Interviewer: What is the target?

Designer: Immunity protein Imm1 from Actinomycetes, or possibly one domain of it. The site spans an exposed strand edge, nearby loops and parts of several helices.

Interviewer: The target sequence is MSDATTDLIGAIAAALAEDTAEEGWDAFALVLVFGDGYRSTHGYAYPADGSITPVSVDWDDIEEPLHTYLGGYLKPGDLLPATMLVQFDRTSGQYEVTFEDKDEDRWHAGPSNFQELREQLRPNFA

The starting minibinder is DYTIIVTIDPEKAIPGVSPTIEVTKVDYENKILSVKVIRFIGDEKLIFKYEIKEGGAITIDLN

Co-folded model of the target and the binder:
Amino acid sequence: MSDATTDLIGAIAAALAEDTAEEGWDAFALVLVFGDGYRSTHGYAYPADGSITPVSVDWDDIEEPLHTYLGGYLKPGDLLPATMLVQFDRTSGQYEVTFEDKDEDRWHAGPSNFQELREQLRPNFA
Amino acid sequence: DYTIIVTIDPEKAIPGVSPTIEVTKVDYENKILSVKVIRFIGDEKLIFKYEIKEGGAITIDLN
Repeated sequence: MSDATTDLIGAIAAALAEDTAEEGWDAFALVLVFGDGYRSTHGYAYPADGSITPVSVDWDDIEEPLHTYLGGYLKPGDLLPATMLVQFDRTSGQYEVTFEDKDEDRWHAGPSNFQELREQLRPNFA
Repeated sequence: DYTIIVTIDPEKAIPGVSPTIEVTKVDYENKILSVKVIRFIGDEKLIFKYEIKEGGAITIDLN
């Protein structure tokens, strides 16, 4: 299965490895926001030792596989989601992509919520 | 024009919150500004990477 989902997850994983912010992570969660006149990424890597590492990904690194993924998911005339969450667990090979069409702040990370959010976004597919 | 708005409500201000805002790339052909924002909460941080198109704006709320 070399479909657009696998390509998107692979591009994110490669971008995380290039940043070298964390080696040997078991999972990641990446939030993409499609705002009016801007777009953003933020997220977390989850190493085996149980720690949580803040990460982000350059748009250039994921642009093409993201475009392909969304083109296969969205029909002509559909709007981009306000935000989307990509979760991947490397140890199980399981993933989930979640779209939020209206609330761009659904997974926003800030000083008052980041500790709850980083645990909330941890991939848990068992 | 590219707009970066930093807001804080002094009644909700959280001590030790200090953002770093760095322009990492300027794409003059497509008129896109790439910005890395790091938020610090004590020893911990949050990392955001933005692209802002001409006429666009981002808001960094320090609360």

How do they meet?

Designer: The binder's fourth strand pairs with the target's backbone at G37, R39 and T41. All structures and outcomes here are computed, from comparisons of predicted interfaces, rather than measured. Each variant is built on the current lead, and a swap stays only if predicted binding improves.

Interviewer: How does the binder's K25I variant compare with the starting design?

Designer: It is predicted to fall far short. K25, in the second strand, forms a salt bridge with the target's D60; with isoleucine, no reliable bound arrangement emerges. That charge pair may help anchor the binder.

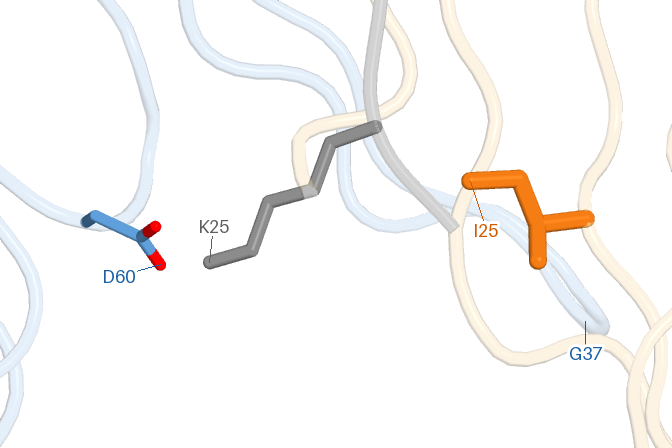
K25I overlaid on the earlier pose, with the old side chain gray, the new one orange and target G37 and D60 blue. These views use one predicted model apiece and draw its polar contacts as dashes; only those that persist from model to model count as bonds in the text.

Interviewer: After E44I, does the binder hold on more or less tightly?

Designer: Apparently neither; predicted binding looks unchanged. E44, in the fourth strand, rests against target F114 and pairs with R118's positive charge. Isoleucine packs against both, perhaps making up for the lost salt bridge.

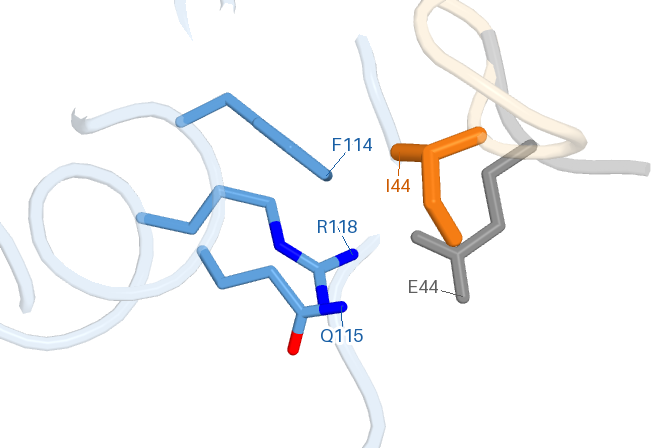
E44I with target F114, Q115 and R118.

Interviewer: Characterise the effect of P19V in the binder.

Designer: Favourable: predicted binding improves, making this the current lead. Neither residue keeps steady contact with the target, so contacts don't explain it. Valine may suit the second strand better, since proline lacks the backbone NH used in strand pairing.

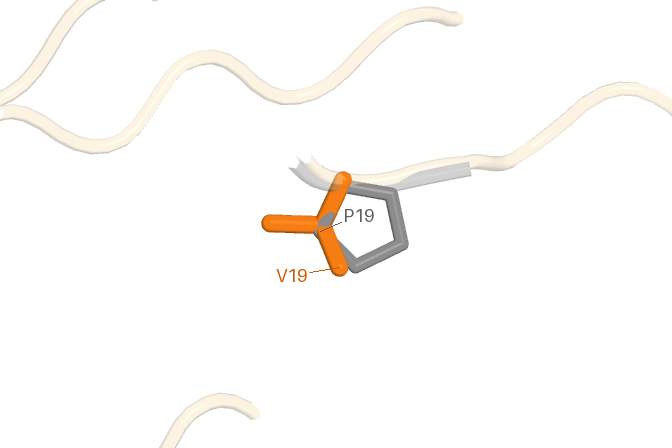
P19V, with no target residue close enough to draw.

Interviewer: How does K45V compare with the current lead?

Designer: It matches it closely in predicted affinity. Both side chains lie against target P54 from the fourth strand, though the binder's I47 loses contact with target S56. Lysine's charge seems dispensable here.

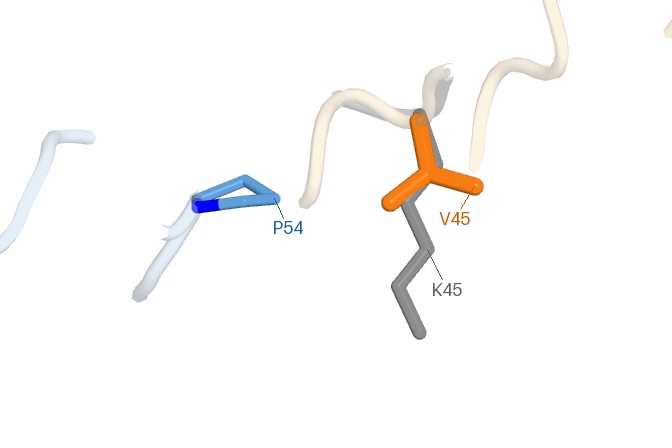
K45V beside target P54.

Interviewer: Does R39Y in the binder tighten or loosen binding?

Designer: It tightens it in the prediction, so this becomes the current lead. Both residues sit in the third strand against target P111, but an aromatic ring may suit proline's surface better. Other new contacts could contribute: binder L46 packs against target Y44, and binder N63 forms backbone hydrogen bonds with target S112.

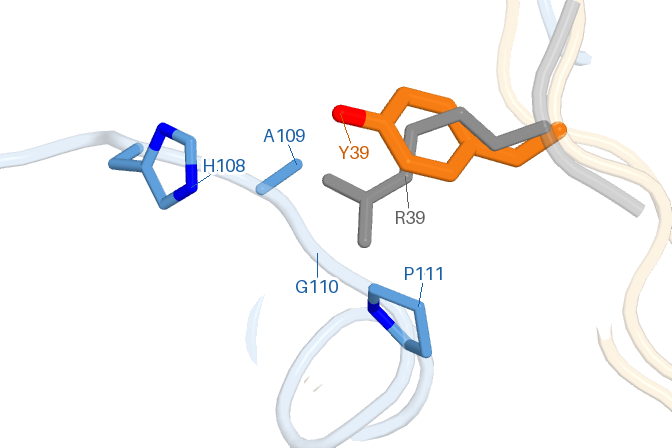
R39Y with target H108, A109, G110 and P111.

Interviewer: What is the effect of N63L?

Designer: Unfavourable: predicted binding suffers. At the binder's C-terminus, leucine still hydrogen-bonds to target S112 through its backbone, but the backbone-to-backbone bond is gone. Asparagine may position the chain end better.

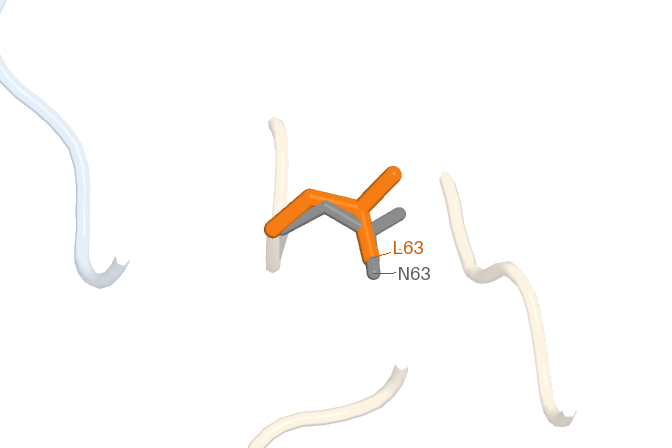
N63L, with no target residue close enough to draw.

Interviewer: How does I41M measure up?

Designer: It is about level with the current lead in predicted affinity. From the third strand, isoleucine and methionine both nestle against target P111 and F114. This nonpolar patch seems to accept either a branched or a flexible side chain.

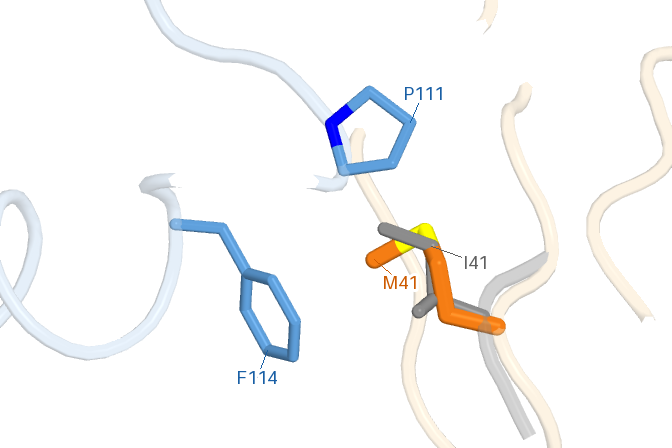
I41M against target P111 and F114.

Interviewer: After K49L, is binding stronger or weaker?

Designer: Apparently neither, as modelled. K49, in the fourth strand, makes salt bridges with target D19 and D58 and packs along S56, V57 and D58. Leucine loses both bridges and the S56 contact, while binder E51 ends up near the like-charged D58. The backbone bond to target T41 and packing on V57 and D58 survive, and may matter more than the charge.

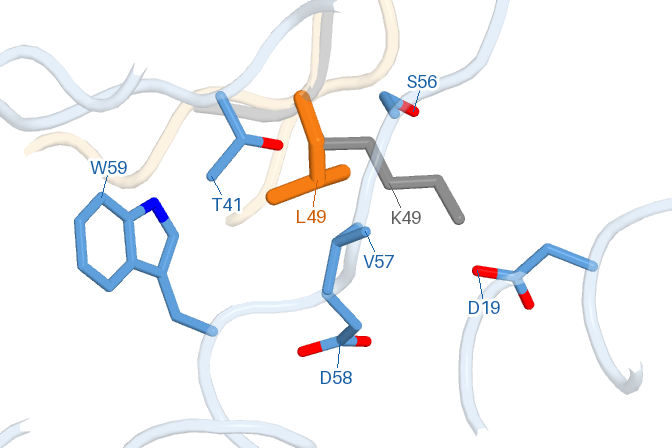
K49L with target D19, T41 and S56 through W59.

Interviewer: Characterise the effect of L46V.

Designer: Neutral: predicted binding is essentially unaltered. L46 reaches from the fourth strand to target Y44, A109, G110 and F114. The shorter valine keeps only F114, while binder F48 gains contact with target H108. Leucine's full reach appears unnecessary.

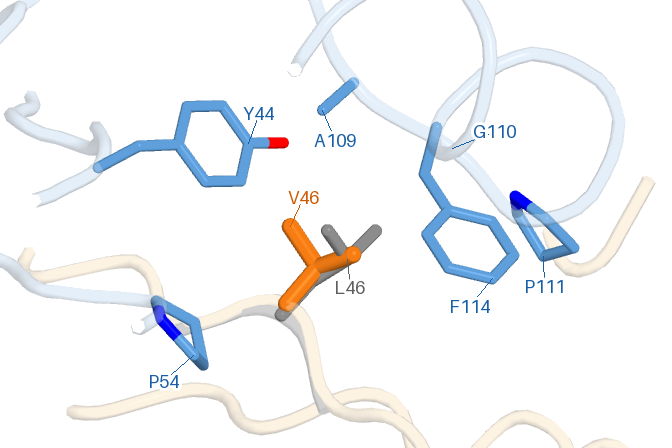
L46V with target Y44, A109, G110 and F114.

Interviewer: How does A57S compare?

Designer: Its predicted affinity is close to the current lead's. This fifth-strand position only grazes target D36 and Y38 with either residue, so the added hydroxyl seems to find little to do.

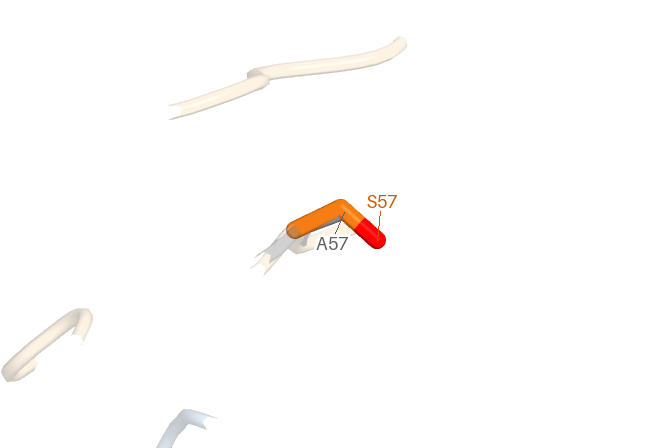
A57S, with no target residue close enough to draw.

Interviewer: With E44P, does the binder hold more or less firmly?

Designer: Far less firmly, the prediction suggests. Glutamate contacts target F114 and R118, whereas proline yields no dependable model of the complex. Isoleucine is tolerated here, so lost charge alone is an unlikely cause. Proline probably distorts the strand that pairs with the target.

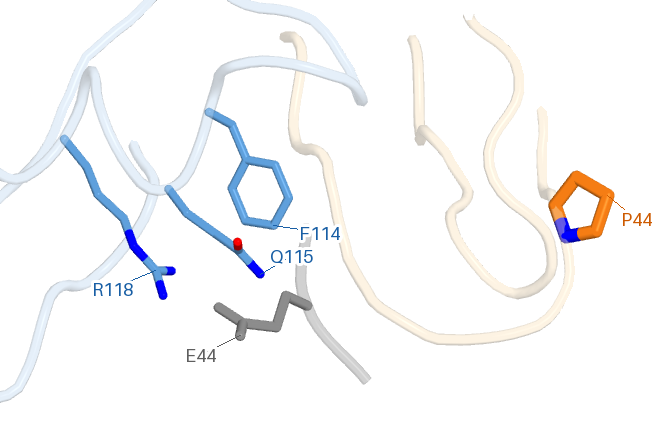
E44P overlaid on the earlier pose, with target F114, Q115 and R118.

Interviewer: What does N63G do to binding?

Designer: It is unfavourable: modelled binding weakens. Asparagine's backbone bonds to target S112 disappear, and glycine makes no lasting contact. Since leucine also does worse, asparagine may help hold the backbone in place, while glycine probably leaves it too mobile.

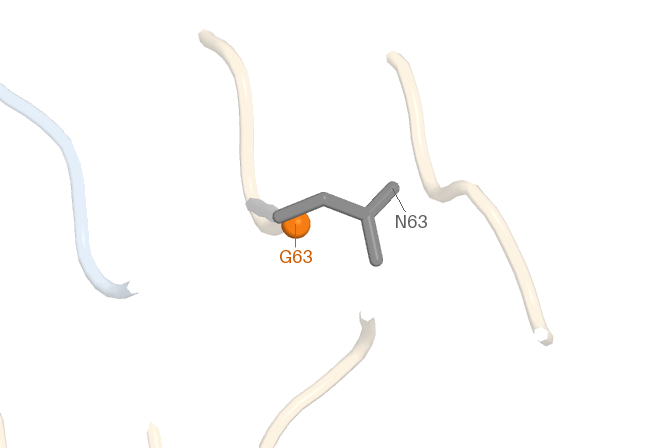
N63G, with no target residue close enough to draw.

Interviewer: How does D1G stand against the current lead?

Designer: It is predicted to outperform it, and takes its place. Neither residue at the binder's N-terminus steadily touches the target, so contacts offer no explanation. Removing a negative charge might help against an acidic target, but that is conjecture.

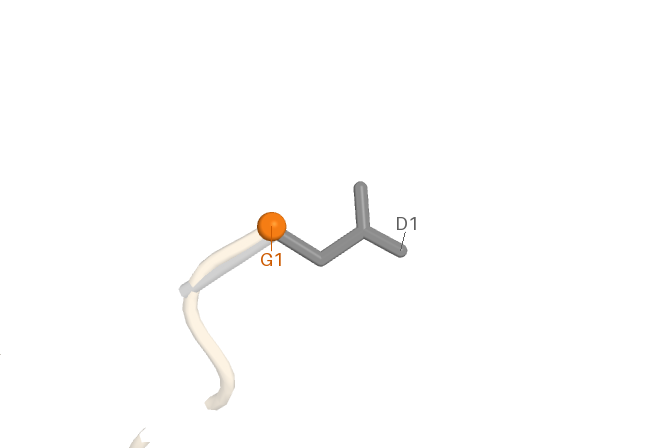
D1G, with no target residue close enough to draw.

Interviewer: After L46K, is the hold tighter or looser?

Designer: Looser, as modelled. In the current lead, leucine contacts target A109, G110 and F114. Lysine keeps A109, packs against H42 and Y44, and hydrogen-bonds to H42 and the G43 backbone, but leaves G110 and F114.

Binder F48 gains target H108, but binder I47 loses target P54 and S56, and binder E51 stops packing on target R39, which now has the binder's like-charged K53 nearby. The new polar bonds apparently fail to repay the disrupted packing.

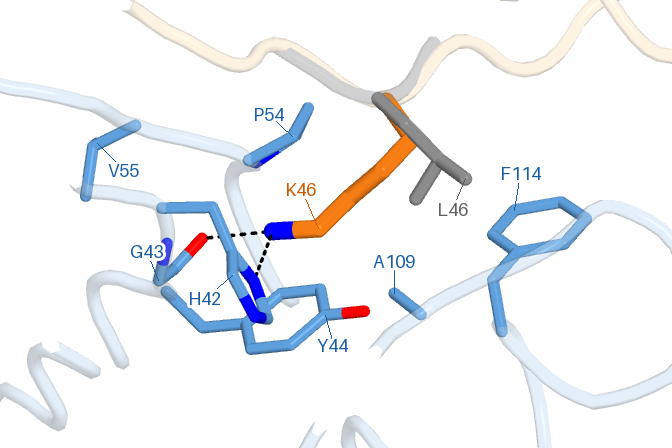
L46K with target H42, G43, Y44, A109 and F114.

Interviewer: Characterise the effect of L46A.

Designer: Unfavourable: predicted binding drops. Alanine retains target F114 but loses A109 and G110, while binder K45 and F48 pick up target P54 and H108, respectively. Valine also keeps only F114 yet is tolerated, so contacts alone don't separate them. Its extra nonpolar bulk or greater preference for strands may be the difference.

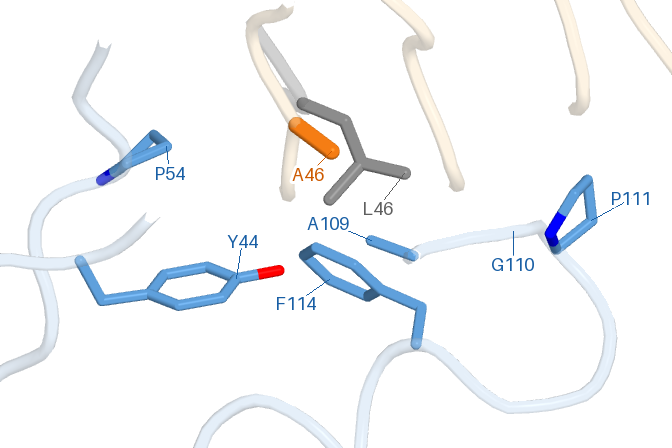
L46A with target A109, G110 and F114.

Interviewer: How does I47V compare with the current lead?

Designer: The two are closely matched in predicted affinity. Isoleucine, in the fourth strand, packs against target P54 and S56; valine only brushes those and T41, H42 and V55. Snug packing here seems to add little.

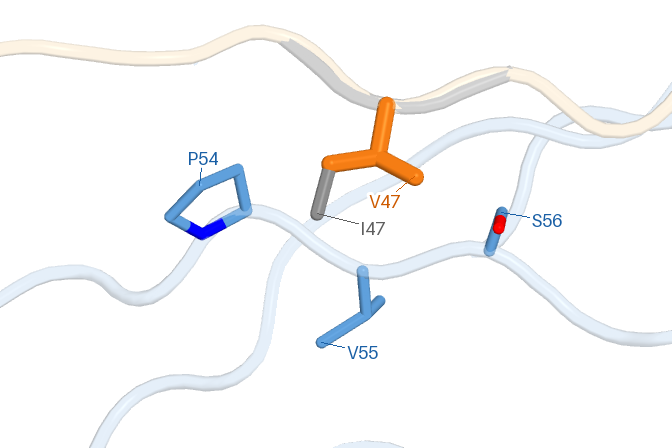
I47V with target P54, V55 and S56.

Interviewer: Which design comes out best overall?

Designer: The one carrying P19V, R39Y and D1G. It is predicted to bind far better than the start, with a confidently modelled interface.

Its sequence is GYTIIVTIDPEKAIPGVSVTIEVTKVDYENKILSVKVIYFIGDEKLIFKYEIKEGGAITIDLN

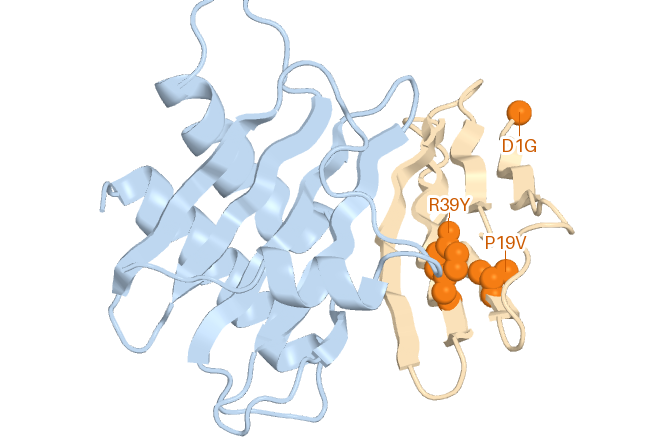
The final complex, with the target pale blue, the binder pale orange and the side chains changed from the start as orange spheres.

Interviewer: What does this target want from a binder?

Designer: The predictions favour an intact fourth strand, with binder positions 49, 51 and 53 bonding to the backbone of target T41, R39 and G37. Binder F48 lies against target H42 and A109, and Y50 and I58 against target Y38, though no swap tests those three.

Around target P111 and F114, they favour nonpolar packing from the binder: tyrosine over arginine at 39, isoleucine or methionine at 41, and leucine or valine at 46. They also favour lysine at 25, facing target D60, and asparagine at 63, beside target S112. The binder's salt bridges from 44 and 49 appear individually replaceable by hydrophobic contact. Away from the interface, valine at 19 and glycine at 1 are preferred.

The swaps they disfavour most are isoleucine at 25 and proline at 44, followed by lysine or alanine at 46 and leucine or glycine at 63.